The target, the protein-export protein SecB from Parvibaculaceae: MSDTSAADTNGAANGAGDGAQPQAPQIRVLGQYIKDLSFENPNAPGGFSNQSPQINVAVDVRVPGQKDSDYEVELRLTADAKVDGNQVFLVELVYGAVFRLENIPEQGLQPVLLIECPRILFPFARRVIADMTRDGGFPPLMIDPIDFAALYRQRLEQAQAEKQAAEESGAPAADA

The starting design, a 77-residue minibinder: GPDDESELDPDSPEALEREMEEIKKELRARGLSDEEIQEIEDEFEEFREGNPFFSPATYAGVFFEMAEQYLAERAAR

In silico complex, binder last:
């Protein structure tokens, strides 16, 4: 008696045959979160001023972990505010997320991780910093947009310069 | 007319074109021929055609990485 083996033919054929079609690249955010947030107001209660502070922003992007096609990306921001050389606040944020990357060609992997992913996170990180500075008693700090492509270029150029210097230093340092 | 250089949105197609021209200037300064630069551009355009959803900033990063990889492979041989 032939039974319902028809499920084997349709399901198996559909699942087994997809090697020839190009598949669209996808970036999915599986979760995002504050990993670390600190705020310092060292001169409270007396340190508040109507003068506009000088704001220095430092940015770093890291990929601390990977499992299969899932990558953790950290957007690290530091904002240091000074009036007349005196620090009025310091905020440090590590904003993380797990991204699932599917069908990303090898040449695009690092740019996606170090440019596209932090660009996705930045509006959220920007709001966290604005909220924290407001809760700290200051006007909300809205960090200006960051050029992550330029940051990536600097990272690659520095890595190449370090590799070149190591090769040159190693060669002349060899004993006679 | 309008001056795009000082107010350029980094997500605009014009920003990508400007960034690519800066990279090509550096490649020429490092001694790459027009034909070698064209090889890098051809690979990049194949990437764009196959991957149409990235931002201009991400495309600029891909082009830069392709250029750096080309230089590294050339130096290793």
């Amino acid at each position: 008696m032939s039974d319902t083996s028809a499920a084997d033919t349709n399901g198996a054929a559909n699942g087994a045959g997809d090697g020839a079609q190009p598949q669209a690249p996808q970036i999915r955010v599986l979760g995002q979160y504050i990993k670390d947030l600190s705020f310092e107001n060292p001169n409270a209660p007396g340190g508040f001023s109507n003068q506009s502070p000088q704001i220095n922003v430092a940015v770093d992007v890291r990929v601390p972990g990977q499992k299969d096609s899932d990558y953790e990306v950290e957007l690290r921001l530091t904002a240091d505010a000074k009036v007349d050389g005196n620090q009025v606040f310091l905020v440090e944020l590590v904003y993380g997320a797990v991204f699932r990357l599917e069908n990303i060609p090898e040449q695009g992997l690092q740019p996606v991780l170090l440019i596209e992913c932090p660009r996705i996170l930045f509006p959220f990180a920007r709001r966290v910093i604005a909220d924290m500075t407001r809760d700290g008693g200051f006007p909300p700090l809205m960090i200006d947009p960051i050029d992550f492509a330029a940051l990536y270029r600097q990272r690659l150029e520095q890595a190449q310069a370090e590799k070149q210097a190591a090769e040159e230093s190693g060669a002349p340092a060899a004993d006679a | 007319g309008p001056d795009d250089e000082s107010e350029l949105d980094p997500d605009s197609p014009e920003a990508l074109e400007r960034e690519m021209e800066e990279i090509k200037k550096e490649l020429r300064a490092r001694g790459l021929s027009d034909e070698e630069i064209q090889e890098i551009e051809d690979e990049f355009e194949e990437f764009r055609e196959g991957n149409p959803f990235f931002s201009p900033a991400t495309y600029a990063g891909v082009f830069f990485e392709m250029a750096e990889q080309y230089l590294a492979e050339r130096a290793a041989r």

The site on SecB comprised a helical stretch from E106 to R119, with P25, I27, I104 and P105 alongside, and a second segment running from I146 to L156. All structures and binding outcomes here were computer predictions, not measurements.

The first variant was A57→D/T58→F, in the binder's fourth helix. The starting design had no reliable pose, so neither original residue had contacts to assign. The variant was predicted to bind worse than the start. It could not be placed either, leaving no structural explanation.

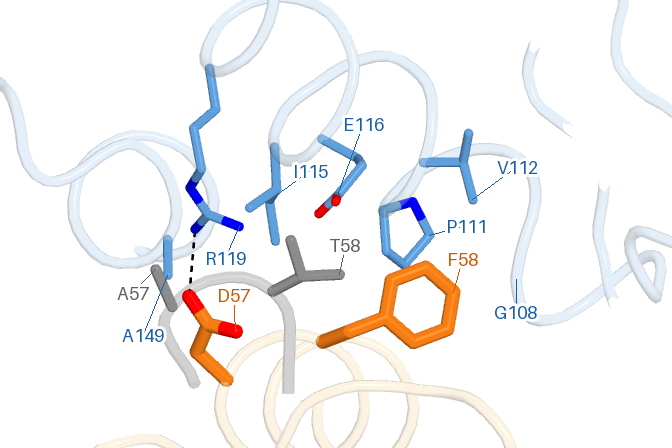
A57→D/T58→F near target P111, V112, E116 and R119, with old side chains gray, new ones orange and target residues blue. Dashes in these pictures mark polar contacts in a single prediction; some don't hold up in repeat predictions, and the text doesn't count them.

F47→P replaced a third-helix residue whose partners were likewise unknown. The substitution reduced predicted affinity, and the pose remained uncertain. Proline lacks a backbone NH and may have disturbed the helix.

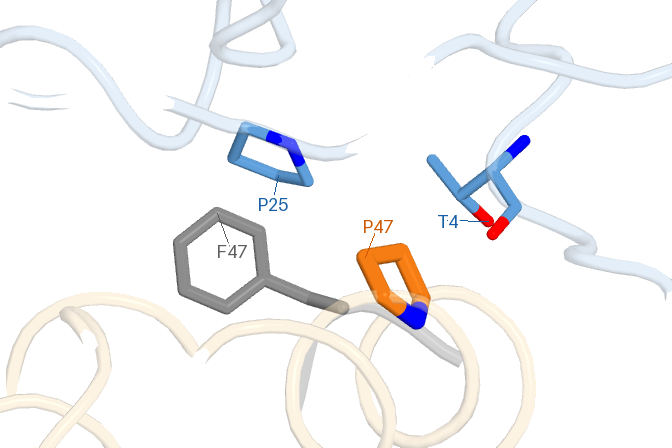
F47→P with target T4 and P25, the old binder laid onto the new pose.

E19→Q/V62→S altered the second and fourth helices, again with no known contacts. Against the starting design, it lost on predicted affinity. Without a settled pose, neither change could be interpreted.

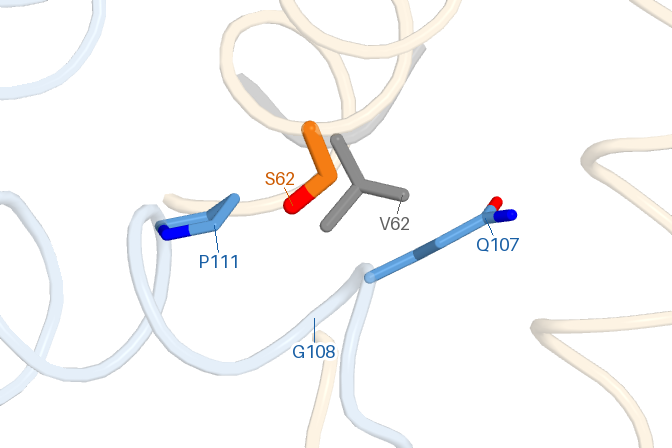
V62→S near target Q107, G108 and P111.

G50→E/E65→Y changed two more residues without assigned partners, in the third and fourth helices. This variant was predicted to bind better and became the best design so far. The binder now had a definite pose, with Y65 against target Q107 and E50 grazing target P22. The tyrosine's broad ring may have helped seat it, although replacing a helical glycine could also have contributed.

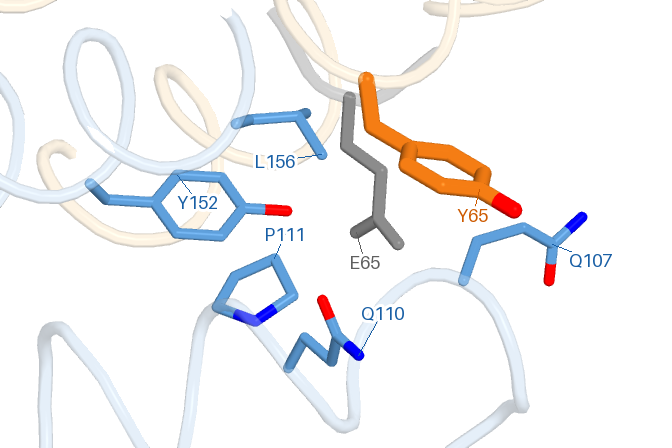
E65→Y with target Q107, Q110, P111 and Y152.

In V62→L/A72→L, the valine had rested on target P111, while the alanine had no lasting contact. The substitutions sharply reduced predicted affinity, and the pose became unreliable. Leucine may have been too long for the space over the proline ring, but it was not tested alone.

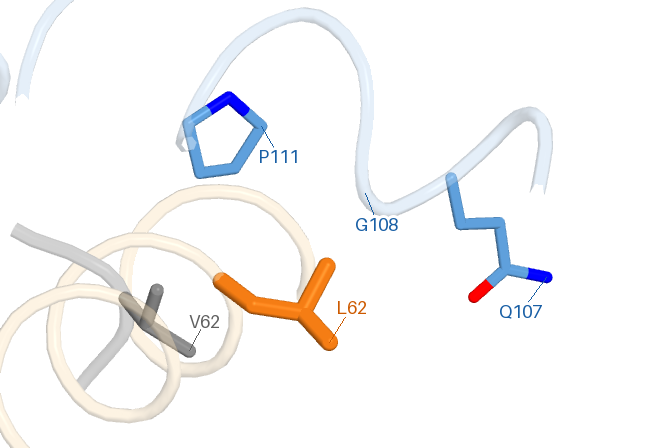
V62→L beside target Q107, G108 and P111.

F53→W/G61→A enlarged a loop residue lying on target A24 and P25, and a glycine just brushing target P111, I115 and Y152. Against the best design so far, it lost heavily on predicted affinity and had no dependable pose. Either the larger ring or the added methyl could have obstructed a close approach.

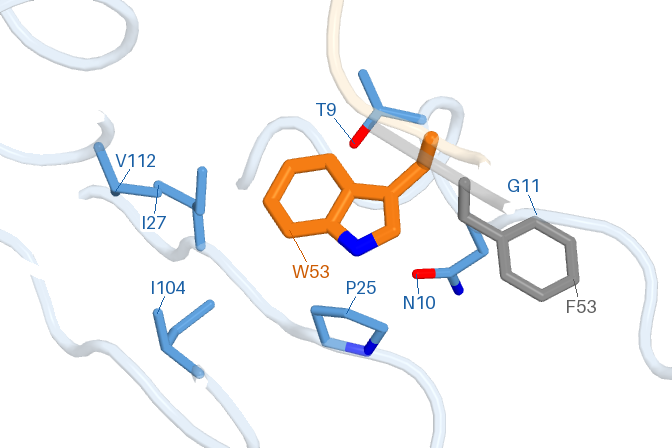
F53→W with target P25, I27, I104 and V112.

Next came E19→D/N51→L. Binder E19 had formed a salt bridge with target R153 while sitting near the like-charged target D147, and binder N51 had touched target P105. The variant was predicted to bind better, and both changes were kept.

D19 retained both charged neighbours and also packed against target R153, while L51 spanned target P25 and P105. Elsewhere, binder R18 gained a salt bridge to target D147, and binder S55 added a backbone hydrogen bond to target E116 and packing on R119. Leucine plausibly suited the two nonpolar prolines, and the shorter acid may have drawn its helix closer, but their effects could not be separated.

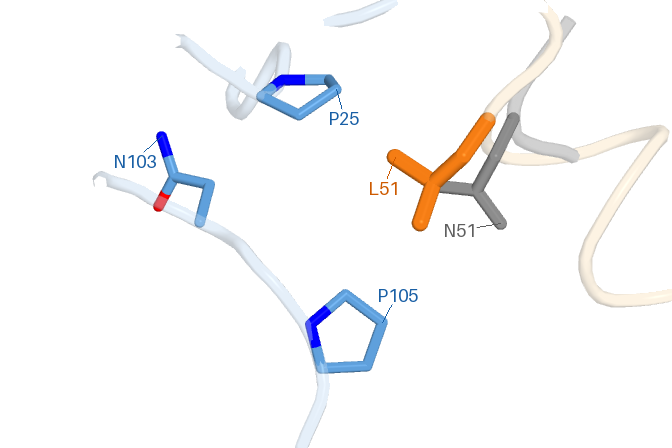
N51→L with target P25, N103 and P105.

E22→R reversed the charge of a second-helix residue that only just reached target R153. The substitution was about neutral for predicted affinity and was not kept. It put two positive charges close together, perhaps tolerated because the contact was peripheral.

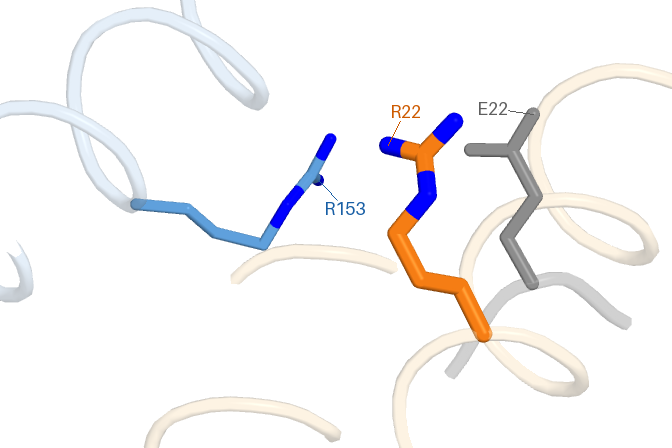
E22→R beside target R153.

D11→Y/D19→Q removed two binder acids, which had packed against and formed salt bridges with target R119 and R153, respectively. It fell far behind the best design so far in predicted affinity. Y11 still lay on target R119 and hydrogen-bonded to the I146 backbone, but Q19 merely skimmed target A149 and R153, and binder R18 lost its bridge. Neutral contacts apparently could not replace the charge pairs.

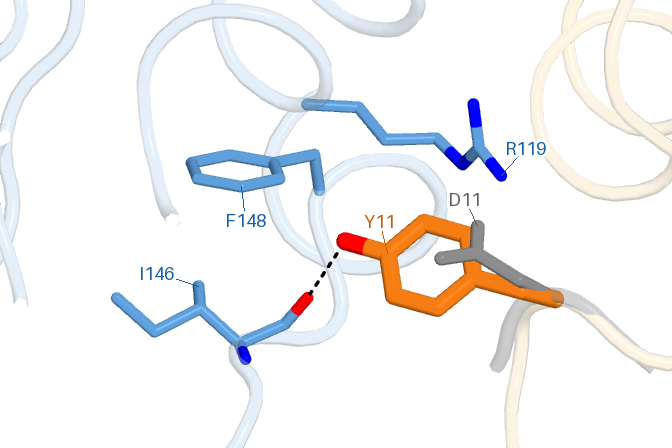
D11→Y with target R119, I146 and F148.

D19→E/V62→I added one carbon each to the acid paired with target R153 and the valine on target P111. The variant was predicted to bind much worse. E19 kept the salt bridge but not the packing, and I62 touched target G108 as well as P111. Binder P10 and R18 both lost target D147, and binder F47 lost target G108, suggesting that the extra bulk had shifted the binder.

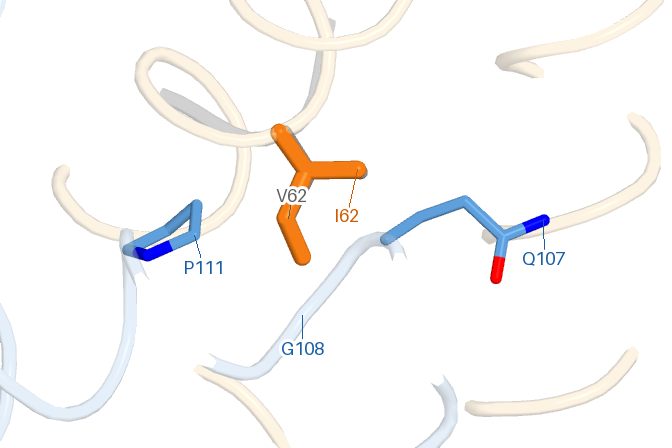
V62→I near target Q107, G108 and P111.

T58→Y/G61→F put two aromatic rings on the fourth helix. Binder T58 had nestled against target P111, V112 and E116, hydrogen-bonding to the glutamate's side chain and backbone, while G61 had lightly touched target P111, I115 and Y152. The substitutions greatly reduced predicted affinity, and no reliable pose remained. This face probably had too little room for the rings.

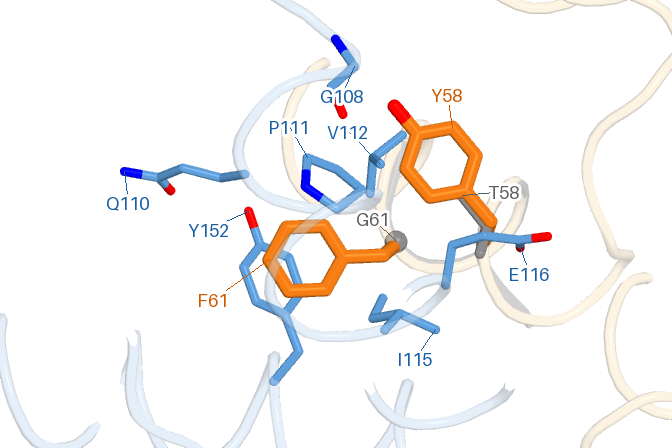
T58→Y/G61→F laid onto the earlier design's pose, with target P111, V112, I115, E116 and Y152.

In R18→V/S55→N, the arginine had paired with target D147, and the loop serine had hydrogen-bonded to target E116 and R119. Against the best design so far, the variant lost badly on predicted affinity. V18 made no stable contact. N55 kept a hydrogen bond to target E116 and packing on R119, but lost the backbone bond and the bond to the arginine. The loss of polar interactions at either position could have been responsible.

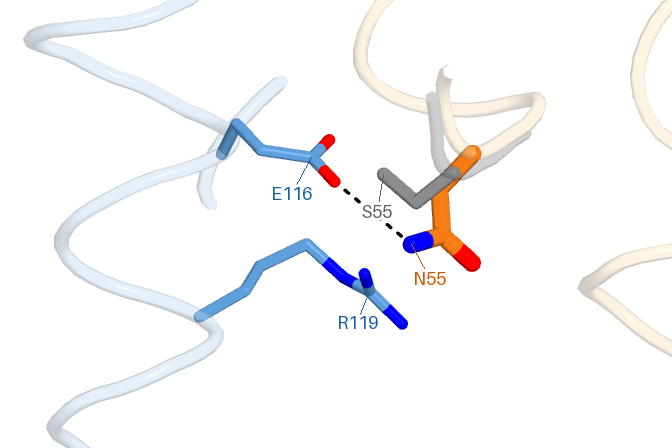
S55→N with target E116 and R119.

F53→A/Y65→N removed the rings resting on target P25 and Q107, respectively. The variant was predicted to bind about as well and was set aside. A53 had no steady partner, but N65 packed against and hydrogen-bonded to target Y152, and binder F47 picked up target Q107. These gains may have offset the losses.

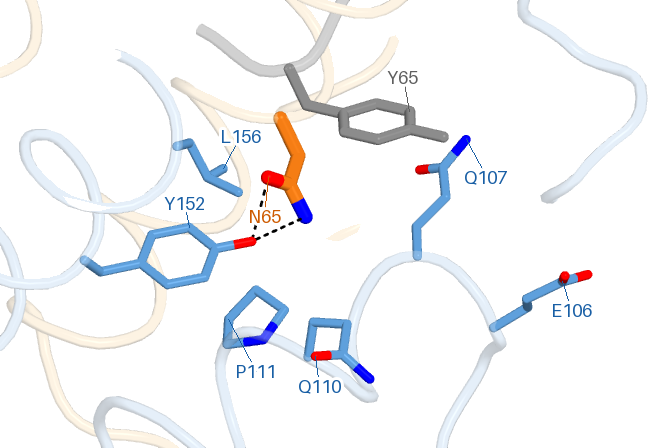
Y65→N with target Q107, Q110, Y152 and L156.

F54→L trimmed a loop residue that had contacted target I27, I104, V112 and E116. The substitution enhanced predicted affinity and was carried forward. L54 touched only target V112 and E116, but binder L51 now reached target I104, and binder F53 reached target I27. Binder E26 also moved away from the like-charged target E157, while binder F64 lost target Y152. The smaller side chain seemingly let its loop neighbours settle onto the hydrophobic patch.

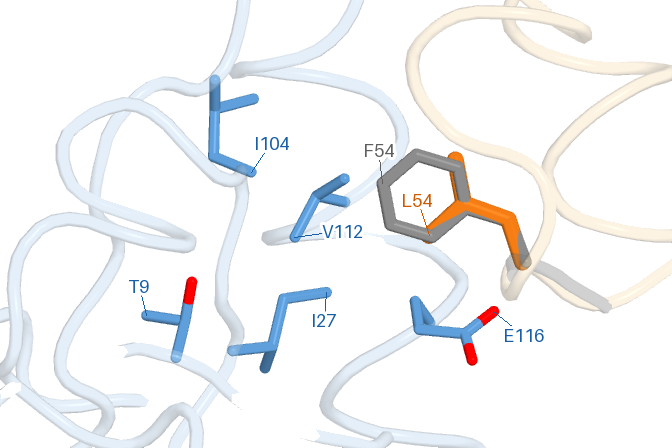
F54→L with target I27, I104, V112 and E116.

In I23→T/F64→L, the second-helix isoleucine had no persistent contact, and the fourth-helix phenylalanine had lain across target R153, L156 and E157. The variant won on predicted affinity against the best design so far and replaced it. T23 hydrogen-bonded to target R153, binder D19 gained a backbone hydrogen bond to the same arginine, and L64 covered target Y152, R153 and L156. The added polar bonds, the more hydrophobic setting of the leucine, or both may have helped.

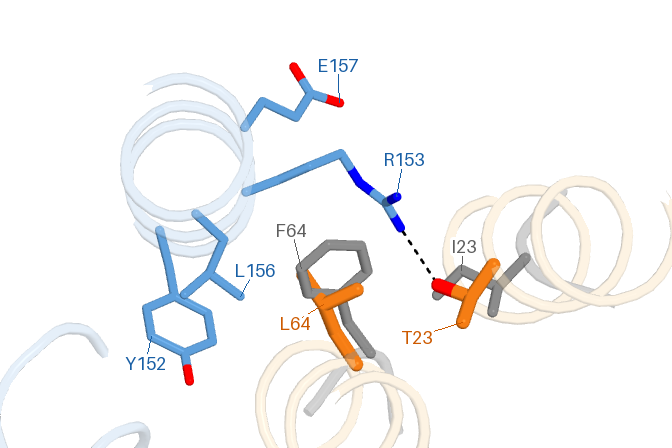
I23→T/F64→L with target Y152, R153, L156 and E157.

F53→L/L54→W changed adjacent loop residues, the first on target P25 and I27, the second on target V112 and E116. The variant was predicted to bind far worse. L53 held only target P25, while W54 lay against target I104, G108 and V112. Binder L51 lost target I104, and binder F47 slid from target G108 to Q107, as though the indole had displaced its neighbours.

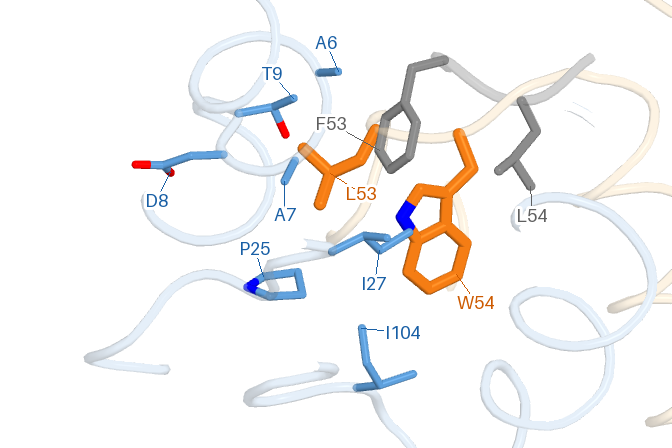
F53→L/L54→W near target P25, I27 and I104.

E43→N shortened a third-helix residue that had hydrogen-bonded to target Q107. The substitution left predicted affinity essentially unchanged and was not adopted. N43 scarcely reached the glutamine, suggesting that the bond had contributed little.

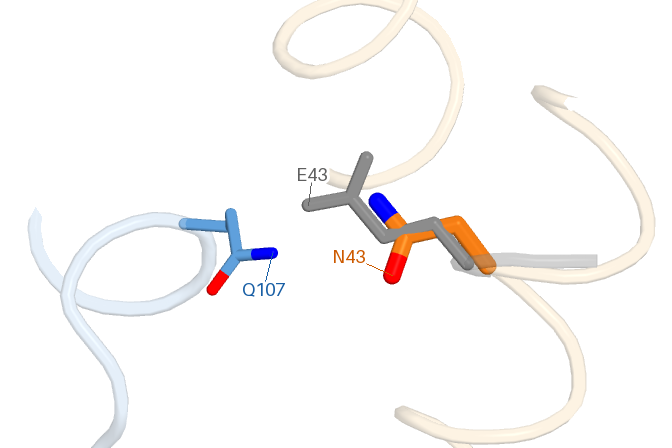
E43→N beside target Q107.

E43→L exchanged that same partner of target Q107 for a hydrophobic residue. It tied with the best design so far on predicted affinity and was not retained. L43 had no regular contact, while binder T58 gained packing on target I115. Again the hydrogen bond appeared dispensable.

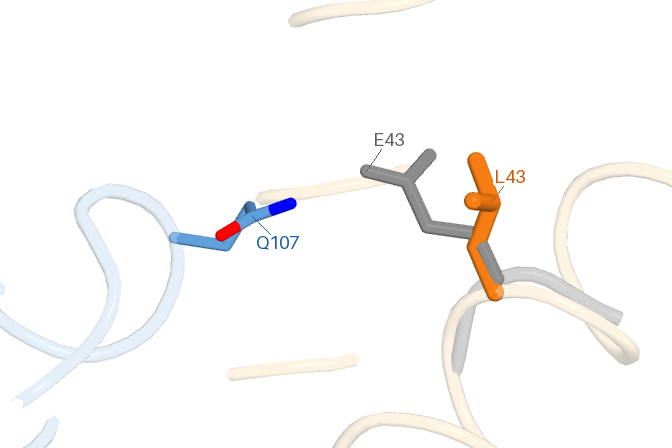
E43→L beside target Q107.

The best design overall carried E19→D/I23→T/G50→E/N51→L/F54→L/F64→L/E65→Y. It had a confidently modelled interface and was predicted to bind far better than the start.

Its sequence: GPDDESELDPDSPEALERDMEETKKELRARGLSDEEIQEIEDEFEEFREELPFLSPATYAGVFLYMAEQYLAERAAR

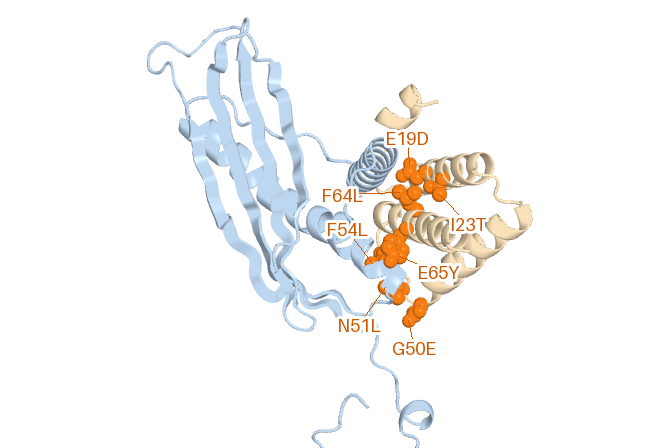
The whole final complex, with the target pale blue, the binder pale orange and side chains that differ from the start as orange spheres.

On this surface of SecB, the predictions favored a hydrophobic binder loop of moderate bulk: leucine at 51 over target P25, I104 and P105, and leucine in preference to an aromatic at 54, against target V112 and E116. They favored compact binder residues along the target's helix, with S55 and T58 hydrogen-bonding to target E116, and G61 and V62 close to target P111. The target's arginines were best met by short polar side chains, binder D11 for R119 and binder D19 and T23 for R153, with binder L64 covering target Y152 and L156.

Binder positions 22 and 43 were tolerant, and the rings at 53 and 65 could be replaced together at little predicted cost. The changes to avoid were added bulk at 54, 55, 58, 61 or 62, and loss of the charges at 11, 18 or 19. Most of these preferences rested on paired substitutions, and among the predicted gains only leucine at 54 was demonstrated on its own.